# Side-chain requirements of a minibinder against a Burkholderiales deacetylase

A surface that mixes charged groups with exposed hydrocarbon poses a double problem: a binder must cover the nonpolar atoms without leaving the polar ones stripped of water and unpaired. Such a site, with arginine, glutamate and glutamine lying among leucines, was examined on 1D-myo-inositol 2-acetamido-2-deoxy-alpha-D-glucopyranoside deacetylase from Burkholderiales.

Target sequence: MEALKPRIFAGEGTPESDWLNWNGLAALHEIGPEALVPFDSRAVFVAPHPDDEVLGMGGLMARLAKMQRRLALVAVTDGDASHQGSSLWPVERLRTERPVETRAALQRLHASNVELTRMQIGDGQVRYAESHLTERLKAMFRSTDVVITTWRLDGHPDHEATGRATAQACLATGATLIEVPVWTWHWASPGDARVPWSRARRLSLDAGTHARKRDAVQAFTSQIEDDPSTGRQAVLSPHVLDRLLRDFEVVFV

Starting 66-residue minibinder: MTDYQYVQEVILEALQQGVIDKETGKKMSERVSEMEESGELPAYIKRFNGDPNKVFEEFLKEIKAE

Predicted complex (target, then binder):
Amino acid sequence: MEALKPRIFAGEGTPESDWLNWNGLAALHEIGPEALVPFDSRAVFVAPHPDDEVLGMGGLMARLAKMQRRLALVAVTDGDASHQGSSLWPVERLRTERPVETRAALQRLHASNVELTRMQIGDGQVRYAESHLTERLKAMFRSTDVVITTWRLDGHPDHEATGRATAQACLATGATLIEVPVWTWHWASPGDARVPWSRARRLSLDAGTHARKRDAVQAFTSQIEDDPSTGRQAVLSPHVLDRLLRDFEVVFV
Amino acid sequence: MTDYQYVQEVILEALQQGVIDKETGKKMSERVSEMEESGELPAYIKRFNGDPNKVFEEFLKEIKAE
């Protein structure tokens, strides 16, 4: 039996060319936004950090906004620990700036009318507030909602804790759960048995929607630029973005 | 993972695999939550040596009997 590599997201990750050369990705069943979020359903996006809502689900969000679906966004954290040790991006600045970046990104997606709720849980601390988050989400979800969040085995501890809390709230309320891989593409290999390919669906993005998603990512200035004060490269490196700015998105139904 | 979280995960996986529908999953989740709040859940799970398949099967039987 072949040993699976750890679910970590250090380094460059699995090259996008490996994913694109894998027939299994091209063979995923197609799904449209109308099938994911029926006419009378609200779409609720639950994002661990500012940018996750665009990286994993920005194309879907833009499509649903154009279809005039009701949209809500739950920002679990303000992403305020992304630049540990930075004199350019101290925690207080990130806490202020990253919500502004989210609003700018939503404008670029043409999704400004989204109902935004900030939970203000500490970045890196979601697992310690997991029960609290679950109860907050249970109070806001309706049985007719379709809730889209990061996959509960995505690798990043905040993504996983957010996924677990959201899944539990959906189970308790009867809301529909859709899970999205974000860091999965980094640590997984094509055909990785840990990934639920049988639940995977492909959402194609037309050229206009794809362009809006690419533009929206550029609003996250703190995440796409190198940090000269620490010498670190951007949090969202070109390798990371290659895997998340395809002309389609993948969801687990 | 707590006993509570473990049983809720089994219910969720069954729902995602199509073994149960959303209404059944919600009822099972409510039952597990009630047992957690009352303190009964550890004894319930111990009856099956913590076997999640047997715990799930018994919950399903109990829900269907209602």

All structures and binding effects described here were computed, and none was measured. In each round, a script made one or more replacements in the baseline, meaning the best design up to that point.

## Helices 1 and 2 against target Arg152, Gln168 and Leu171

In round 1, the model expected binding to fall sharply for p.Glu9Tyr with p.Leu12Tyr. On binder helix 1, Glu9 had formed a salt bridge with target Arg152, and Leu12 had rested against the same arginine. The variant could not be placed reliably on the target. Two bulky rings may have crowded this patch, although their effects could not be separated, and the starting design remained the baseline.

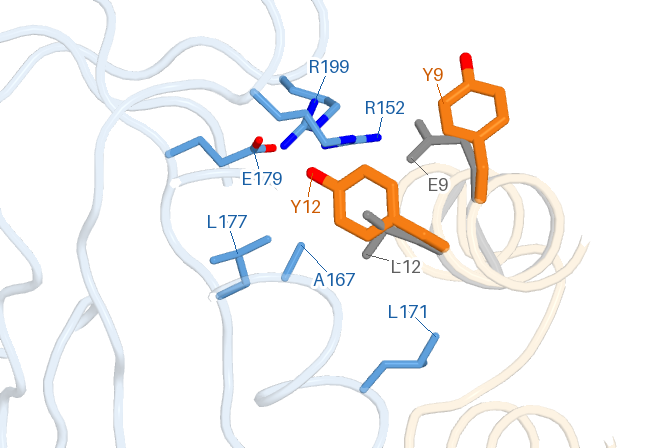
Binder p.Leu12Tyr and p.Glu9Tyr are superimposed on the earlier pose, with old side chains in gray, new ones in orange, and target residues including Arg152, Leu171 and Leu177 in blue. In every panel, a dashed line is a polar contact in that particular model; the text counts only contacts that most of the models share.

Following p.Glu13Asp and p.Lys22Leu in round 2, the binder was predicted to hold the target much less tightly. Binder Glu13 had only grazed target Arg152, whereas Lys22, on helix 2, had lain against target Gly174 and hydrogen-bonded to its backbone and to Thr176. No dependable complex emerged, and the pair was discarded. A leucine side chain cannot donate those bonds, which offered a plausible cause, though the shorter aspartate may have contributed.

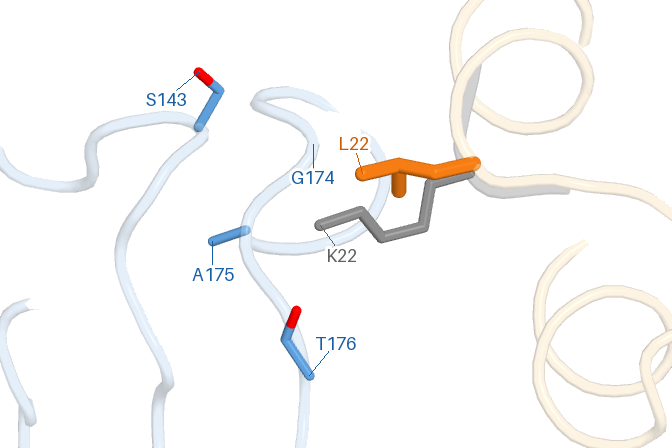
Binder p.Lys22Leu is superimposed on the earlier pose beside target Gly174, Ala175 and Thr176.

Round 3 combined p.Val7Leu, p.Glu9Asn, p.Gly25Ala and p.Lys26Arg, which together seemed to help predicted binding. Binder Asn9 met target Arg152 with a hydrogen bond in place of the salt bridge, and Arg26 lay against target Leu171 and Ala172, where lysine had covered Ala172 and Thr173. Binder position 7 still had no lasting contact, and position 25 still only brushed target Leu171. Elsewhere, binder Leu12 gained packing against target Leu177, while Ile11 lost its contact with target Leu171. The rearranged packing may have suited this nonpolar patch, but no single replacement could be credited. All four entered the baseline.

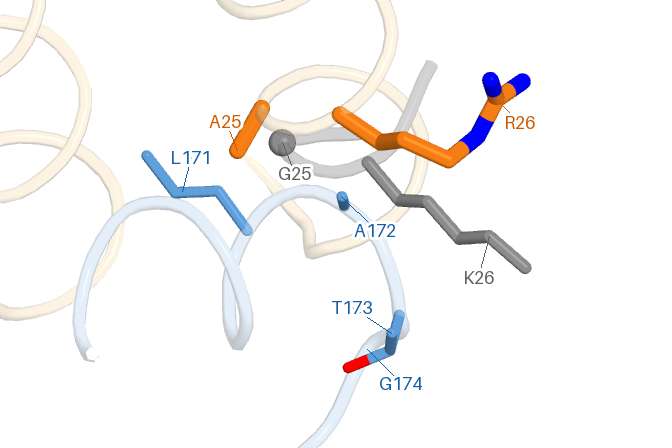
Binder p.Lys26Arg and p.Gly25Ala are shown with target Leu171, Ala172, Thr173 and Gly174.

With p.Tyr4Gln and p.Gln8His made in round 4, modelled binding was likely to be far poorer. Before and after, binder position 4 skimmed target Gln168 and position 8 rested on it, and binder Ile11 even recovered its packing against target Leu171. The contacts therefore did not explain the decline. Neither of these helix 1 replacements was kept.

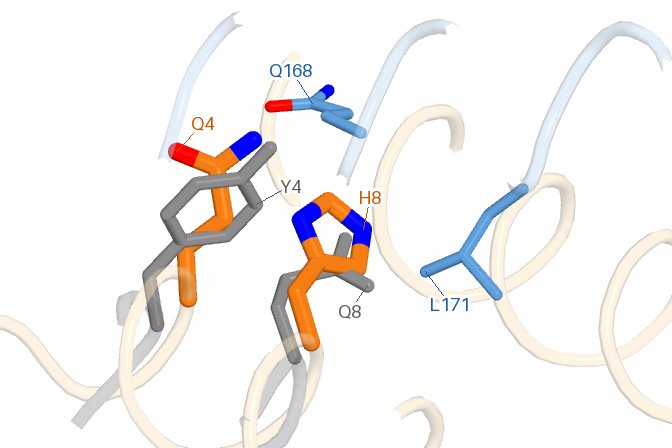
Binder p.Gln8His and p.Tyr4Gln are shown with target Gln168 and Leu171.

The verdict on p.Leu12Asn with p.Ala25Val, in round 5, was much poorer predicted binding. Binder Leu12 had packed against target Arg152 and Leu177, with Ala25 at the edge of target Leu171. The variant had no well-defined placement and was dropped. Asparagine was probably a poor match for a hydrocarbon surface, and branched valine may have fitted helix 2 less well than alanine.

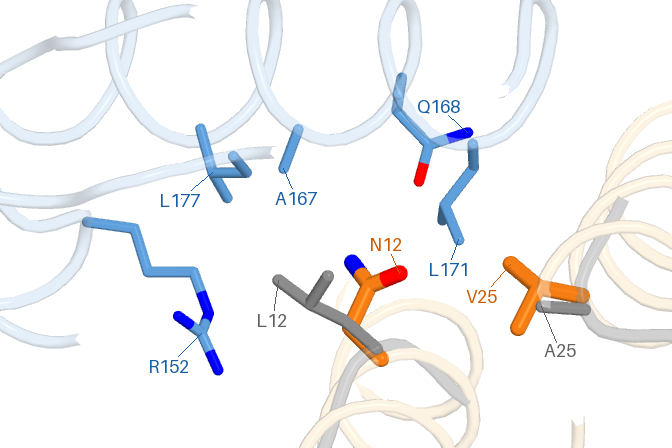
Binder p.Leu12Asn and p.Ala25Val are overlaid on the earlier pose near target Arg152, Leu171 and Leu177.

For p.Gln16Met in round 6, binding was expected to fall. Binder Gln16, on helix 1, had hydrogen-bonded to target Glu179 and leaned on Arg199. Methionine kept the Arg199 contact and added packing against target Leu177, but lost the hydrogen bond. This isolated change suggested that the amide's polar pairing was worth more than the extra nonpolar contact, and glutamine was retained.

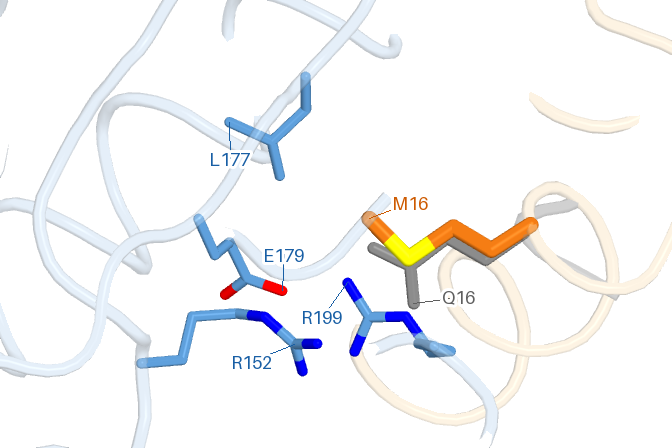
Binder p.Gln16Met is shown with target Arg152, Leu177, Glu179 and Arg199.

After p.Asn9Ala, p.Leu12Phe, p.Leu15Ile and p.Ala25Ser in round 7, the design was computed to bind far less tightly. In the baseline, binder Asn9 had hydrogen-bonded to target Arg152, Leu12 had covered target Arg152 and Leu177, and Leu15 and Ala25 had lightly touched target Leu171. The new arrangement was too uncertain to assign contacts. The missing amide or the larger ring could have been responsible, among other causes, and none of the four was adopted.

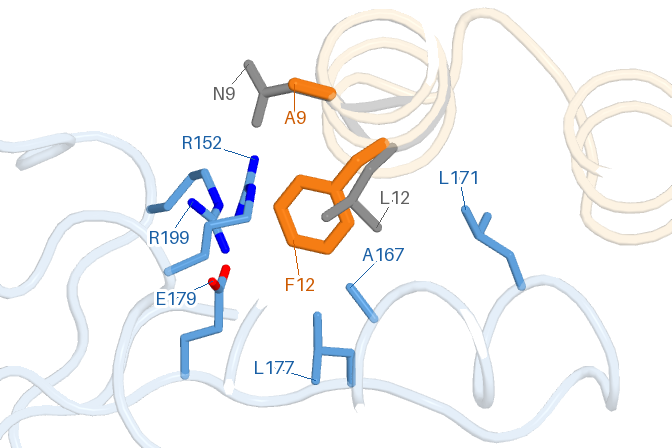
Binder p.Leu12Phe and p.Asn9Ala are overlaid on the earlier pose near target Arg152, Leu171 and Leu177.

## The periphery of the interface and the binder's amino terminus

In round 8, p.Met28Ala appeared to help modelled binding. Neither methionine nor alanine at this helix 2 position made persistent contact with the target, so the contacts gave no explanation. An indirect effect was conceivable, since alanine favors helices and its small size could have let them settle differently. Ala28 was carried forward.

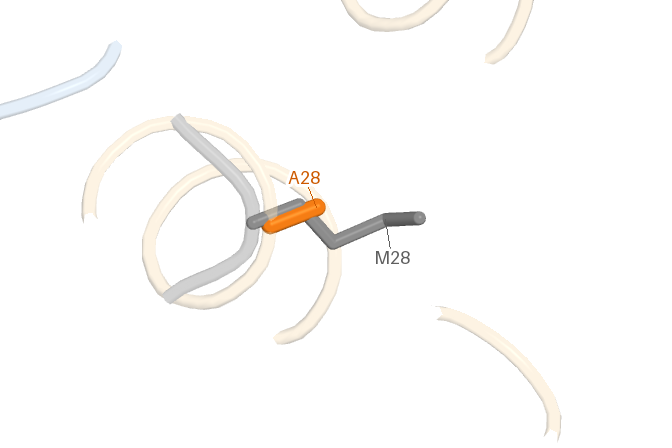
Binder p.Met28Ala is shown, with no target residue near enough to be drawn.

Once p.Val32Ala and p.Lys64Glu were made in round 9, binding was predicted to be better. Binder positions 32, on helix 2, and 64, on helix 4, lacked stable target contacts both before and after. The gain may have arisen from helix stability or overall charge, but it could not be assigned to either replacement. Both joined the baseline.

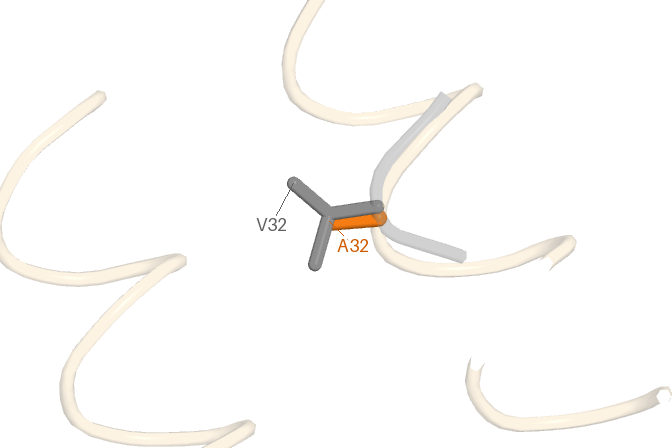
Binder p.Val32Ala is shown, with no target residue within drawing distance.

The result for p.Met1Ala in round 10 was markedly poorer computed binding. Binder Met1, in the terminal loop, had made glancing contact with target Leu153, which alanine did not maintain. Binder Gln5 also lost its packing against target Arg164. The size of the decline suggested that methionine helped seat the start of helix 1, beyond its own slight contact, and Met1 stayed.

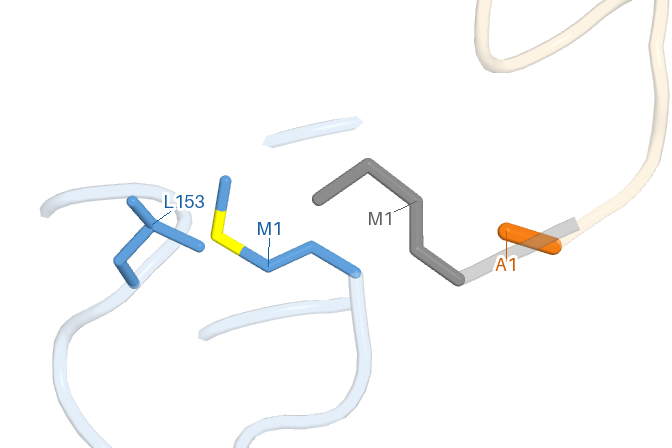
Binder p.Met1Ala is shown with target Leu153 and the target's own Met1.

## The charged cluster around target Arg152 and the adjoining nonpolar patch

For p.Asn9Trp in round 11, the model expected a steep fall in binding. Binder Asn9 had hydrogen-bonded to target Arg152, whereas the tryptophan variant found no convincing orientation and was set aside. Unlike asparagine and the original glutamate, tryptophan has no side-chain oxygen to offer an arginine, and its bulk may also have kept the helix from approaching.

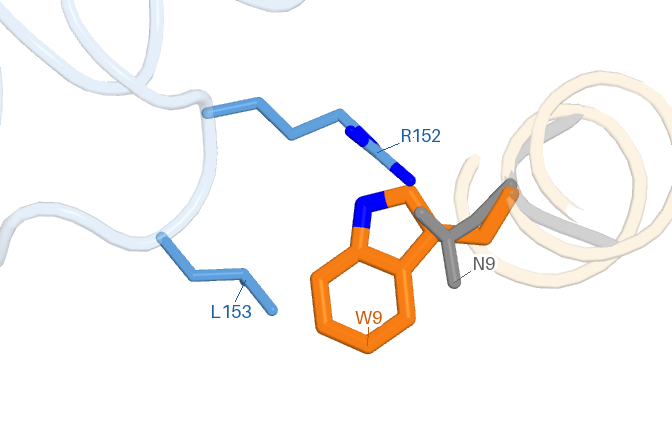
Binder p.Asn9Trp is superimposed on the earlier pose beside target Arg152 and Leu153.

Following p.Met1Phe and p.Glu13Trp in round 12, the binder was predicted to attach much more weakly. Binder Met1 had brushed target Leu153, and Glu13, only marginally involved at the outset, formed a salt bridge with target Arg152 in this baseline. The variant could not be positioned with confidence and was not kept. Loss of the charge pair was a reasonable explanation, although position 1 had already appeared sensitive on its own.

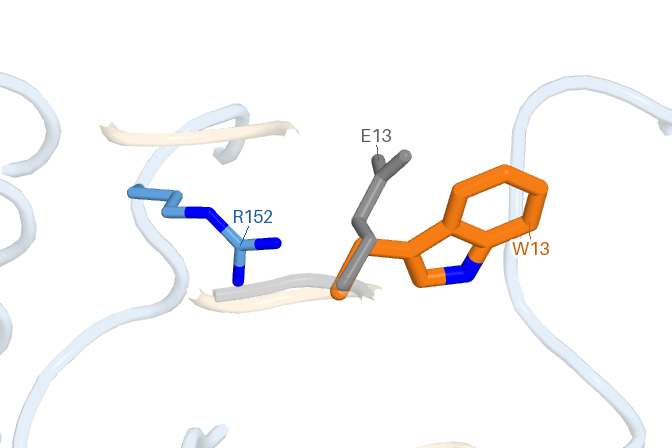
Binder p.Glu13Trp is superimposed on the earlier pose beside target Arg152.

In round 13, p.Ala25Leu seemed to hurt predicted binding severely. Binder Ala25 had only just reached target Leu171, yet enlarging it gave no trustworthy complex. That light contact may have marked a narrow gap between helix 2 and the target, with room for glycine or alanine but too little for leucine. Alanine was retained.

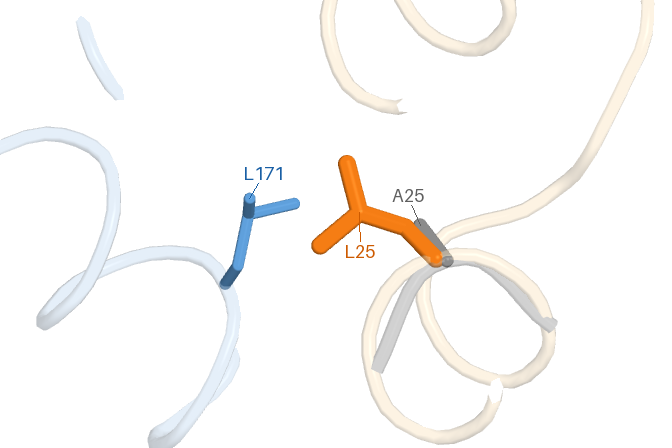
Binder p.Ala25Leu is overlaid on the earlier pose beside target Leu171.

When p.Met1Glu, p.Asn9Asp, p.Glu13Lys and p.Gln16Lys were made in round 14, binding was expected to be far poorer. Binder Met1 had grazed target Leu153, while Asn9 and Glu13 had engaged target Arg152 by a hydrogen bond and a salt bridge, respectively. Binder Gln16 by then hydrogen-bonded to target Arg152, Glu179 and Arg199. No reliable placement was obtained, and the set was discarded. The new lysines may have been repelled by the arginines, though their share of the loss was not isolated.

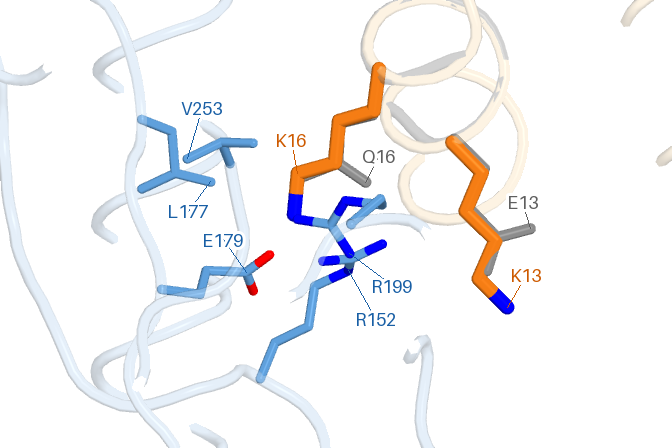
Binder p.Glu13Lys and p.Gln16Lys are overlaid on the earlier pose near target Arg152, Glu179 and Arg199.

The conclusion on p.Leu12Trp with p.Gln16Glu, in round 15, was greatly weakened modelled binding. Binder Leu12 had nestled among target Arg152, Leu171 and Leu177, and Gln16 had bonded to target Arg152, Glu179 and Arg199. The variant's position remained unresolved, and the baseline stood. Tryptophan may have overfilled the leucine's space, while glutamate would have removed a hydrogen-bond donor and set a negative charge beside target Glu179.

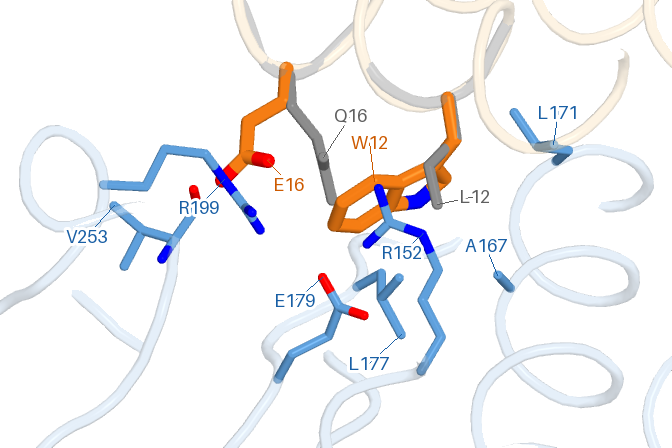
Binder p.Leu12Trp and p.Gln16Glu are superimposed on the earlier pose near target Arg152, Leu171, Leu177, Glu179 and Arg199.

For p.Arg26Leu in round 16, the model expected binding to drop substantially. Binder Arg26 had lain against target Ala172, and the leucine variant yielded no credible bound arrangement. That modest contact did not fully explain the loss, but the reach or positive charge shared by arginine and the original lysine may have mattered. Arginine was kept.

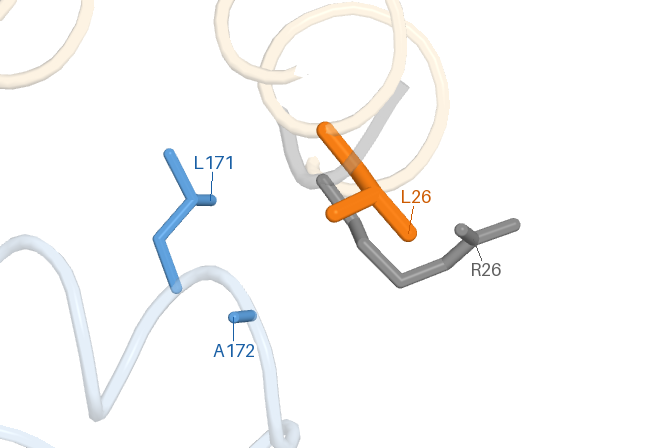
Binder p.Arg26Leu is shown with target Leu171 and Ala172.

## The interface as a whole

The best design was the baseline established in round 9, which was predicted to bind far better than the start. It carried p.Val7Leu, p.Glu9Asn, p.Gly25Ala, p.Lys26Arg, p.Met28Ala, p.Val32Ala and p.Lys64Glu, and its interface was modelled with confidence.

Final sequence: MTDYQYLQNVILEALQQGVIDKETARKASERASEMEESGELPAYIKRFNGDPNKVFEEFLKEIEAE

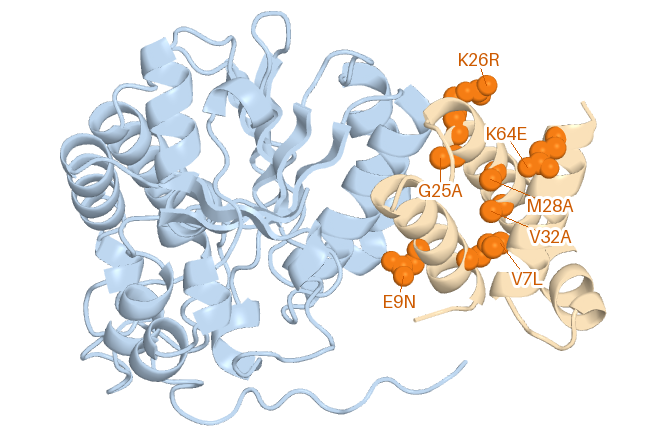
The final complex is shown with the target in pale blue, the binder in pale orange, and side chains that differ from the start as orange spheres.

On binder helix 1, the predictions favored a leucine surrounded by polar partners. Leu12 sat against target Arg152, Leu171 and Leu177, while Asn9 and Glu13 offered oxygen atoms to target Arg152. Binder Gln16, able both to donate and to accept hydrogen bonds, linked target Arg152, Glu179 and Arg199. Nearer the amino terminus, binder Gln5 rested on target Arg164, Gln8 hydrogen-bonded to target Gln168, and methionine was preferred to alanine at position 1.

On helix 2, the predictions favored long basic residues, with Lys22 reaching target Gly174 and Thr176, and Arg26 lying on target Ala172. Small side chains lay beside target Leu171, namely binder Ala25 and Ser29, the latter also hydrogen-bonding to target Gln168. Away from the contact surface, alanine was favored at binder position 28, as was Ala32 together with Glu64.

The clearest choices to avoid, each predicted to weaken binding on its own, were alanine at binder position 1, tryptophan at 9, leucine at 25 or 26 and, less severely, methionine at 16. Aromatic or polar residues at 12, charged residues at 16, and replacement of Tyr4, Gln8, Glu13 or Lys22 were also disfavored, although that evidence came only from combined replacements.